# Reading substitutions in a minibinder against a Butyrivibrio 4Fe-4S protein

The target is a 4Fe-4S single cluster domain-containing protein from Butyrivibrio, or possibly one domain of it: MKKVFQEAIFFVAEKGKKIGINREKLKASFFPLYRLFCRVEYKIFNQVYLYHVEIPVTQRCTLKCKDCSFMMPYFEHPKDYEVDKLLTYMDRLFECVDTIQIFRILGGEPFVYKELDKIISKALACNKVKTVDVVTNGTLVPSDKVLDTLRNSRLTVQISDYGDISYKKNELQKACMERGIKCVIRSMADKNWFSAGDLHFRGKVAADIKTQLKRCAGICRSFQNGKLYFCPRASFGTLLGIPNPPKDYVDFTCASDKNELRKQIYELNQRKGFLACNYCDEGTDEYRTIPPAEQIQDRNQVEKWRENIGKQ

The starting binder has 65 residues: NEELFREDMYELLFMFYELFIGDDDSELAKKFKKELIELRDSGASGEEAFEAYKRNFKEWEEARK

The two are predicted to dock like this:
Amino acid sequence: MKKVFQEAIFFVAEKGKKIGINREKLKASFFPLYRLFCRVEYKIFNQVYLYHVEIPVTQRCTLKCKDCSFMMPYFEHPKDYEVDKLLTYMDRLFECVDTIQIFRILGGEPFVYKELDKIISKALACNKVKTVDVVTNGTLVPSDKVLDTLRNSRLTVQISDYGDISYKKNELQKACMERGIKCVIRSMADKNWFSAGDLHFRGKVAADIKTQLKRCAGICRSFQNGKLYFCPRASFGTLLGIPNPPKDYVDFTCASDKNELRKQIYELNQRKGFLACNYCDEGTDEYRTIPPAEQIQDRNQVEKWRENIGKQ
Amino acid sequence: NEELFREDMYELLFMFYELFIGDDDSELAKKFKKELIELRDSGASGEEAFEAYKRNFKEWEEARK
Repeated sequence: MKKVFQEAIFFVAEKGKKIGINREKLKASFFPLYRLFCRVEYKIFNQVYLYHVEIPVTQRCTLKCKDCSFMMPYFEHPKDYEVDKLLTYMDRLFECVDTIQIFRILGGEPFVYKELDKIISKALACNKVKTVDVVTNGTLVPSDKVLDTLRNSRLTVQISDYGDISYKKNELQKACMERGIKCVIRSMADKNWFSAGDLHFRGKVAADIKTQLKRCAGICRSFQNGKLYFCPRASFGTLLGIPNPPKDYVDFTCASDKNELRKQIYELNQRKGFLACNYCDEGTDEYRTIPPAEQIQDRNQVEKWRENIGKQ
Repeated sequence: NEELFREDMYELLFMFYELFIGDDDSELAKKFKKELIELRDSGASGEEAFEAYKRNFKEWEEARK
């Protein structure tokens, strides 16, 4: 059974490289295929698979992007997470999964986090984690201690280039090259961004949320201080005050039964809607383009945005 | 688990058919889909379905040259 399943997946991947497929048809098929893959892996082969998990280490950022996907500018008192707690929660997560394909370390801006080297080293020590990314806005070059941990064949530094405001991108790239660290610069300023809007309540019914989630490219789980959320909108939105029922995340902040946590991870991947979707425009006709890398200039913009949290 | 695997293999192969072949109205594409349906309805295993899928895909791919 497992060999035939792996051969079928490989056959499709090889043929997909040779055949021109409509990009929208491919996108529409990706999420149903991913859910089927996770179902076969869990139900038949007793494997818990996560494609992409992000761990925010800090709520602090060096930029104030108006339409930040993590809504960082709107945190009133941004905090660093306690490293010993994050390390404990990572151990509990890693005990419950069989594969994490991409483990992404970020924040706000991860290079402001003093103990980042411990988080990087923990992730790289886990053989269940296949690759590690560190995502930065290119405004800082980290310490030599942190740079030393970035030198690993499974790790890539991803520099999000917001143009002139990413003013250390070239210095950081140079520091990486001199140390043999894999580093890529991703242009973020040369095309418009998409905005999921503010956190107002949209008043959608369950059928509309189900339709929204079918259109959403939600493959990126958010591991927010020991709680595994379906997406960053759910995790950061909860921190900013939207309601979040316990069934909408998996909790690693307490010791719990491993088999129950594995089941909850699988069920999270199979969900057809979340309460946080009613605070989000992604996967809807309201999902609109905005100027790239626009910085908040006025504290009144922050206050007005915050006043809309949870309002209908 | 054998029946769950069989059901999931057919679901996978139908999704792959729609992704690569579903827009093709040729008689060969229709024959391909028909055979996959007949195998499922006759109770053929997931392994048998995949072998038939590969044969039909090769014929379809070759006809497009």

The site is mostly helical, near the target's N terminus. Binder helix 1 lies along a hydrophobic surface that includes target F5, V12, I21, L33, L36 and V40, while helix 3 covers target V4, A8, F11 and I19. Target K15, K25 and R39 form salt bridges with acidic binder residues.

Every structure and outcome here comes from computation, with nothing measured in an assay. Each mutant is built on, and compared with, the best design so far, which I call the incumbent.

## F to H at position 16, E to D at position 18

Binder F16 rests against target V12 and L33, and binder E18 makes a hydrogen bond, involving backbone, with target K25. The mutant is predicted to bind far less tightly than the starting design, which stays the incumbent.

No reliable pose emerges. Putting polar histidine in a greasy spot is a plausible cause, but the shorter acid at 18 could also contribute.

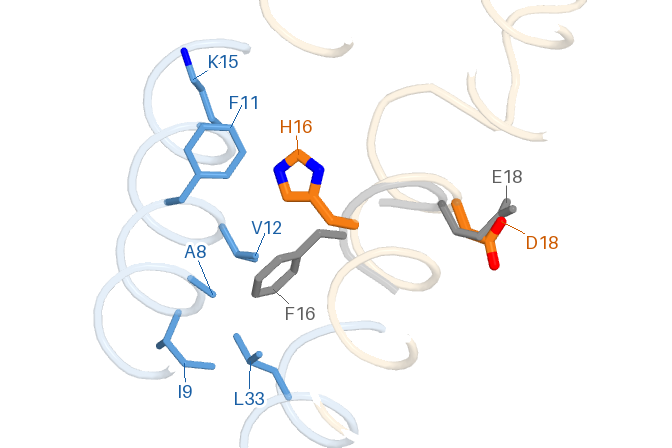
F to H at 16 and E to D at 18 near target V12 and L33, with old side chains gray, new ones orange and target residues blue. The close-ups each come from a single predicted structure, whose polar contacts are dashed; the discussion ignores those that don't recur across predictions.

## G to A at position 46

Binder G46, in helix 3, has no consistent contact with the target. The computed effect on binding is favorable, and A46 is carried forward.

The new methyl only grazes target V4, but binder F5 gains contacts with target V4 and V40. Alanine favors helices much more than glycine does, so it may help by steadying the binder.

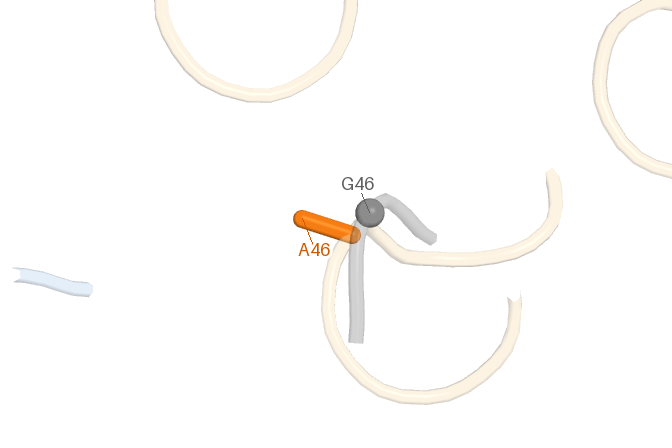
G to A at 46, with no target residue near enough to draw.

## N to M at position 1, F to Y at position 50

Binder N1 just brushes target I44, while binder F50 sits against target V4, E7, A8 and F11. The modelled complex appears far less stable than the incumbent's.

The model cannot place this mutant with confidence. Burying a hydroxyl can be costly, but nothing here separates that from the change at the terminus.

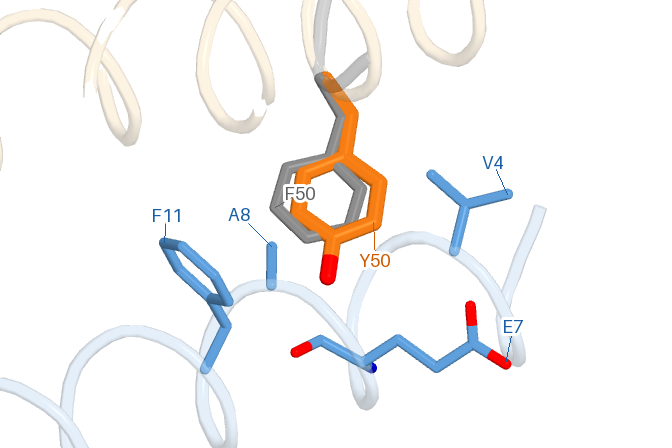
F to Y at 50, beside target V4, E7, A8 and F11.

## I to F at position 21

Binder I21 is in helix 1 and makes no lasting target contact. Predicted affinity stays about the same, so the incumbent keeps I21.

The phenylalanine finds no steady partner either. Extra hydrophobic surface presumably earns nothing unless it faces the target.

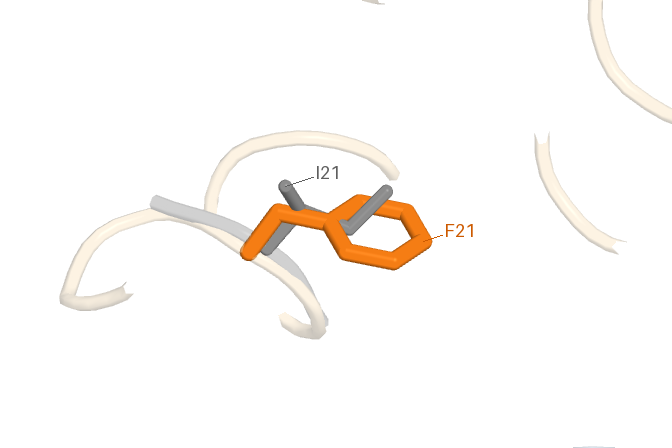
I to F at 21, with no target residue within drawing range.

## F to Y at position 16, E to V at position 61

Binder F16 contacts target V12 and L33, and binder E61 forms a salt bridge with target K15. The computed verdict is a large loss.

There is no dependable pose to inspect. Both mutants with a polar group at 16 have now fared badly, which suggests a preference for nonpolar residues. Each carries a second substitution, though, and this one removes a charge.

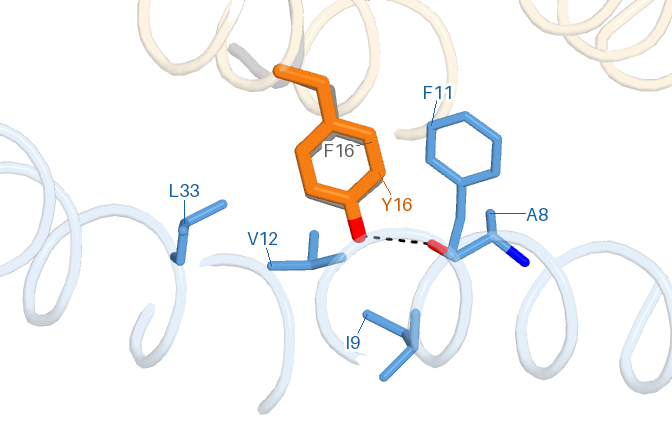
F to Y at 16, among target A8, I9, F11, V12 and L33.

## F to V at position 16, L to A at position 19

Binder F16 spans target V12 and L33. Binder L19 leans on target I21 and K25, with a backbone hydrogen bond to the latter. This mutant is expected to bind about as well as the incumbent, and is not kept.

V16 touches only target V12, A19 skims target I21, K25 and S29, and binder L4 loses target I44. The contacts don't explain why so much trimming is tolerated. It may matter that both replacements are nonpolar.

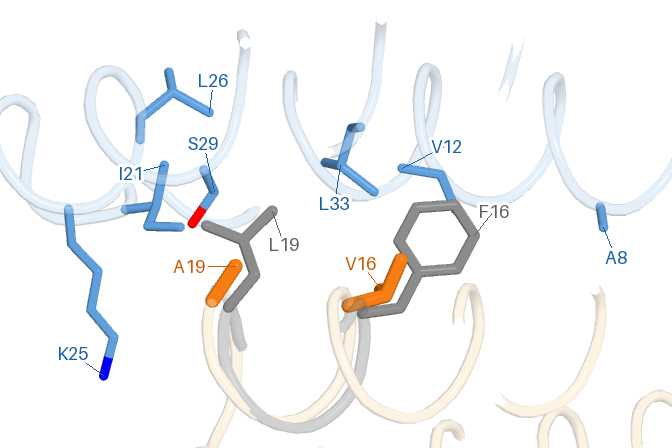
F to V at 16 and L to A at 19, near target V12, I21, K25, S29 and L33.

## L to M at position 19, F to G at position 50

Binder L19 meets target I21 and K25, and binder F50 covers target V4, E7, A8 and F11. The predicted effect on binding is strongly unfavorable.

No trustworthy pose results. I suspect the glycine, which removes a well-packed ring and tends to loosen a helix, whereas methionine is a mild replacement for leucine. The pair cannot prove that.

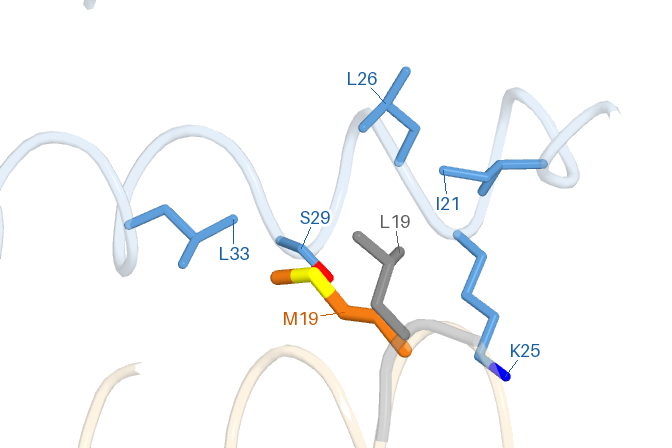
L to M at 19, laid onto the earlier design's pose, near target I21, K25, L26 and S29.

## F to M at position 16, F to L at position 20

Binder F16 lies on target V12 and L33, and its neighbor F20 on target V12, K15, G16 and I21. With these substitutions the modelled complex appears more stable, and both enter the new incumbent.

M16 trades target L33 for F11, and L20 trades target G16 for I19. Binder E61 also gains a salt bridge with target K18. Two flexible side chains may settle around target V12 more easily than two rings, though neither can take the credit alone.

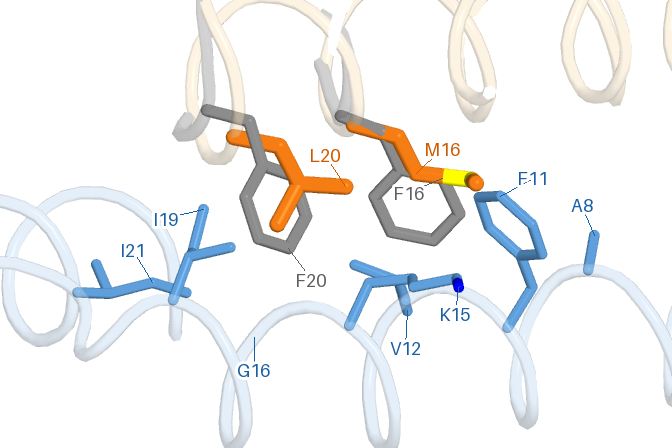
F to M at 16 and F to L at 20, around target F11, V12, K15, I19 and I21.

## M to L at position 16

Binder M16 reaches target F11 and V12. Predicted affinity goes down, so methionine stays.

L16 touches target V12 and L33, as the original phenylalanine did. Elsewhere, binder M9 loses target A8, binder L12 loses target I9, and binder L20 loses target V12. Being nonpolar is evidently not the whole requirement, and the unbranched methionine probably lets its neighbors seat better.

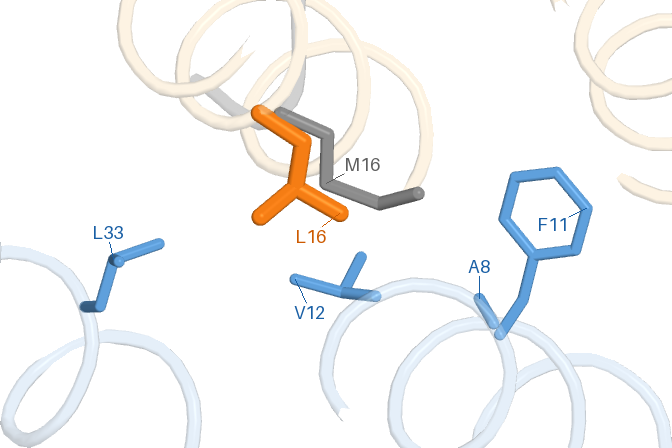
M to L at 16, beside target A8, F11, V12 and L33.

## M to K at position 15, E to D at position 61

Binder M15 rests on target P32 and L33, while binder E61 pairs with target K15 and K18. The prediction is a loss against the incumbent.

The new lysine still reaches target P32 and L33, but brings a charge to a nonpolar patch. D61, one carbon shorter than glutamate, gives up both salt bridges and only grazes target K18 and I19. Either could be responsible.

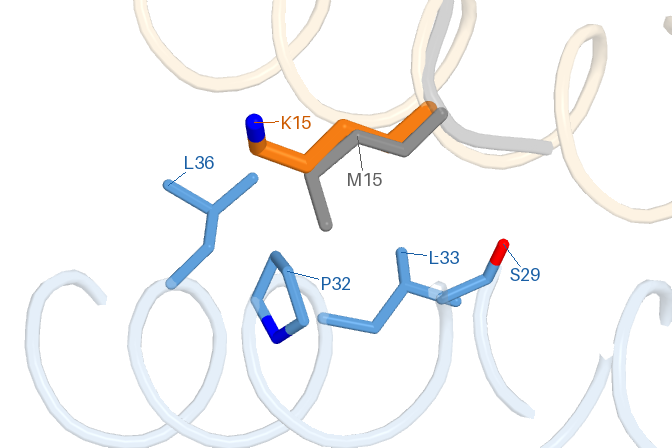
M to K at 15, facing target S29, P32, L33 and L36.

## D to Y at position 8, L to F at position 20

Binder D8 lies against target L36 and V40 and forms a salt bridge with target R39. Binder L20 contacts target V12, K15, I19 and I21. The mutant is predicted to bind more tightly, and becomes the incumbent with both substitutions.

Y8 gives up the salt bridge but spreads across target L36, R39, V40 and I44, and binder M15 picks up target L36. F20 regains its original contacts, while binder M9 and L12 shed some of theirs. A ring likely suits the mostly hydrophobic patch at 8 better than a carboxylate, although the return to F20 may share in the gain.

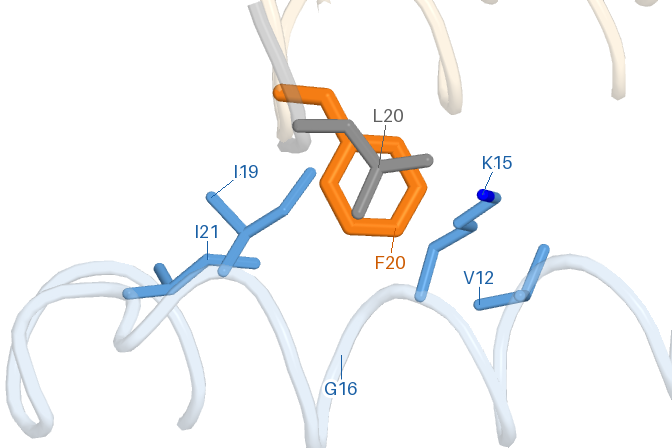
L to F at 20, against target V12, K15, G16, I19 and I21.

## E to Q at position 2, E to D at position 61

Binder E2 touches target M1, and binder E61 now pairs with target K15 alone. The computed effect on binding is roughly nil, and the incumbent stands.

Q2 still touches target M1, while D61 loses the salt bridge and just brushes target I19. That bridge therefore looks dispensable. This points toward the lysine at binder position 15 as the earlier problem, though that mutant also lost a bridge to target K18.

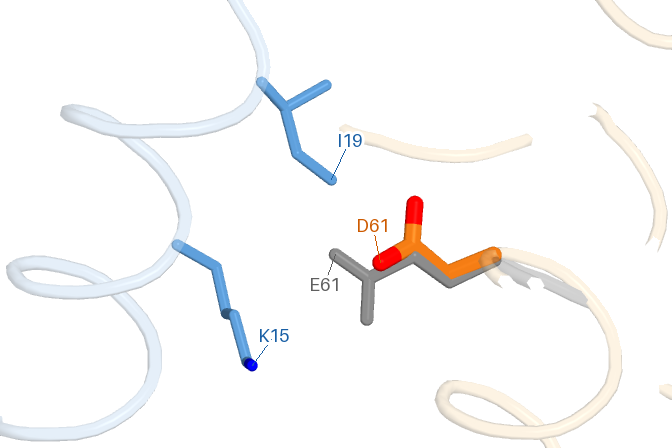
E to D at 61, near target K15 and I19.

## N to T at position 1, F to L at position 57

Binder N1 has glancing contacts with target M1 and I44, and binder F57 lies across target F11, K15 and I19. The modelled complex appears less stable than the incumbent's.

T1 settles against target I44. L57 keeps target F11 and K15 but no longer reaches I19, which binder F20 picks up. The smaller side chain at 57 is the likelier cause, but it is not tested alone.

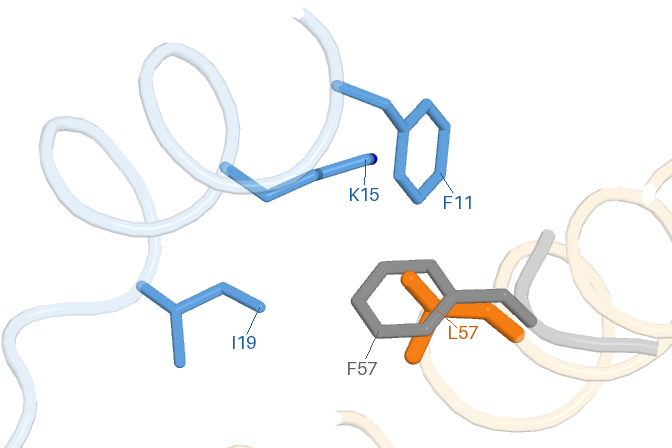
F to L at 57, beside target F11, K15 and I19.

## F to Y at position 50

Binder F50 contacts target V4, E7, A8 and F11, and this time it is the only residue changed. Predicted affinity is essentially unchanged, so F50 remains.

Y50 loses target F11 but hydrogen-bonds to the backbone of target E7, apparently an even trade. The hydroxyl alone is thus a poor explanation for the earlier large loss, which may reflect methionine at position 1 or the different background.

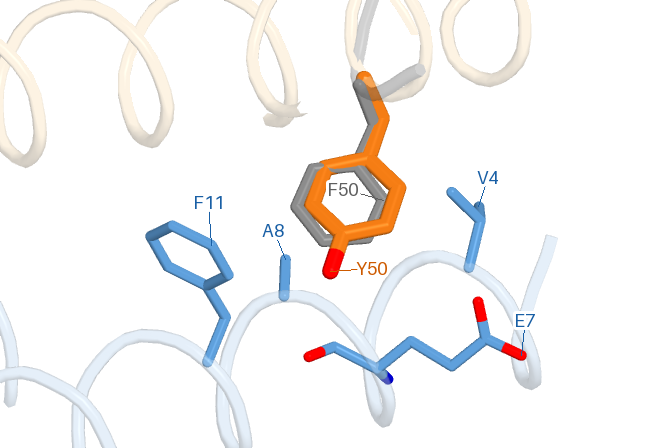
F to Y at 50, next to target V4, E7, A8 and F11.

## Y to I at position 8

Binder Y8 covers target L36, R39, V40 and I44. The computed verdict is a loss, and tyrosine is retained.

I8 keeps the first three contacts but falls short of target I44, and binder M15 loses target L36. This patch seems to reward the reach and flat face of a ring beyond simple hydrophobicity.

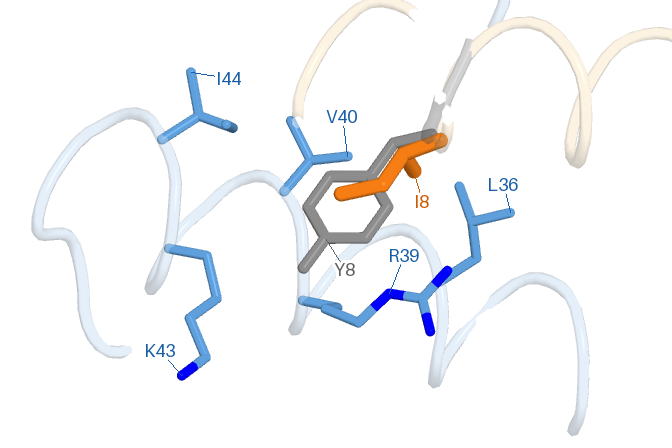
Y to I at 8, facing target L36, R39, V40, K43 and I44.

## L to E at position 19

Binder L19 now nestles against target I21, L26 and S29, with a backbone hydrogen bond to target K25. The mutant is expected to bind far less tightly than the incumbent.

E19 keeps the hydrogen bond and target S29, but loses target I21 and L26 and forms no salt bridge with the nearby lysine. Since alanine was tolerated here in a double mutant, an unpaired charge beside hydrophobic residues probably costs more than the missing contacts.

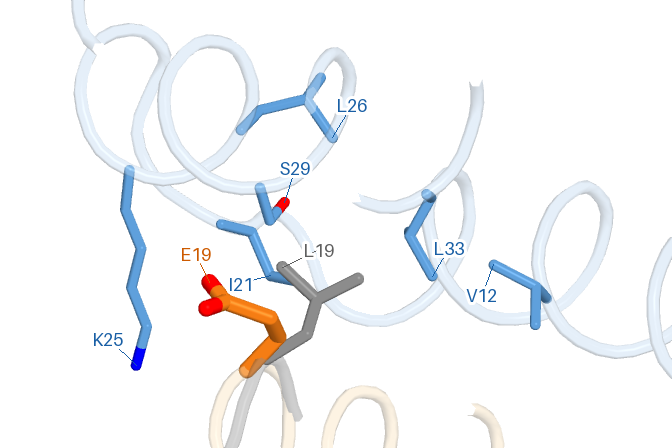
L to E at 19, near target I21, K25, L26 and S29.

## E to I at position 2, F to R at position 5

Binder E2 touches target M1. Binder F5 is surrounded by target M1, V4, F5, V40, I44 and F45. The predicted effect on binding is strongly unfavorable, and neither substitution is kept.

I2 makes no steady contact, and R5 retains only target F5 and I44. Neighboring contacts shift too, with binder L4 losing target I44 and binder L12 losing target F5. A charge in this hydrophobic pocket is the likely cause, though position 2 may contribute.

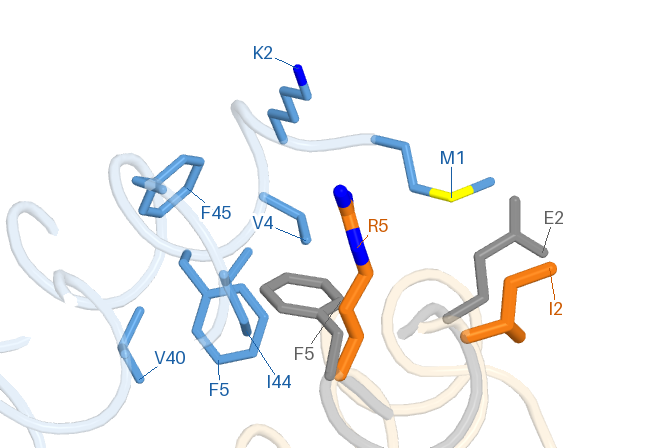
E to I at 2 and F to R at 5, near target M1, V4, F5, V40, I44 and F45.

## The resulting design and what the target favors

The overall best is the last incumbent: NEELFREYMYELLFMMYELFIGDDDSELAKKFKKELIELRDSGASAEEAFEAYKRNFKEWEEARK

It differs from the start by D to Y at position 8, F to M at position 16 and G to A at position 46. Its interface is modelled with confidence, and it is predicted to bind far better than the starting design.

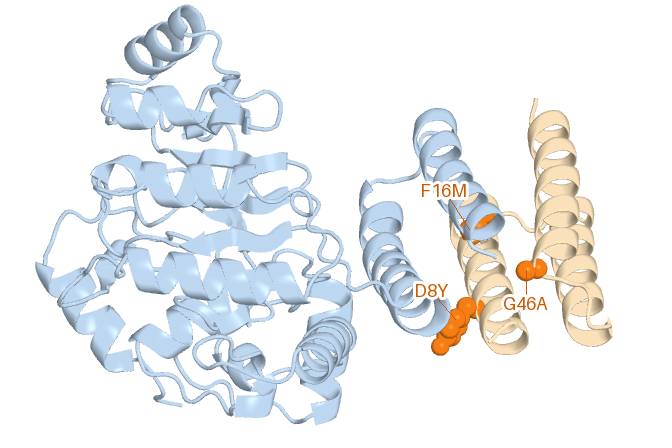
The whole final complex, with the target pale blue, the binder pale orange and side chains that differ from the start as orange spheres.

The predictions favor a continuous hydrophobic face on binder helix 1. That means phenylalanine at 5 in the pocket by the target's N terminus, tyrosine at 8 reaching target I44, methionine at 15 over target P32 and L33, and methionine at 16 against target F11 and V12. Position 19 appears to need a nonpolar residue, and both phenylalanine and leucine feature at 20 in improved designs.

On helix 3, they favor alanine over glycine at 46 and aromatic rings at 50 and 57, either side of target F11. Binder E11 and D23 keep their salt bridges with target R39 and K25 but are never varied, and the bridge from binder position 61 to target K15 looks optional.

The predictions argue against charges at binder positions 5, 15 and 19, polar rings at 16, glycine at 50, and smaller side chains in place of the rings at 8 and 57. Of those warnings, only the ones for 8 and 19 rest on single substitutions, so hold the others more loosely.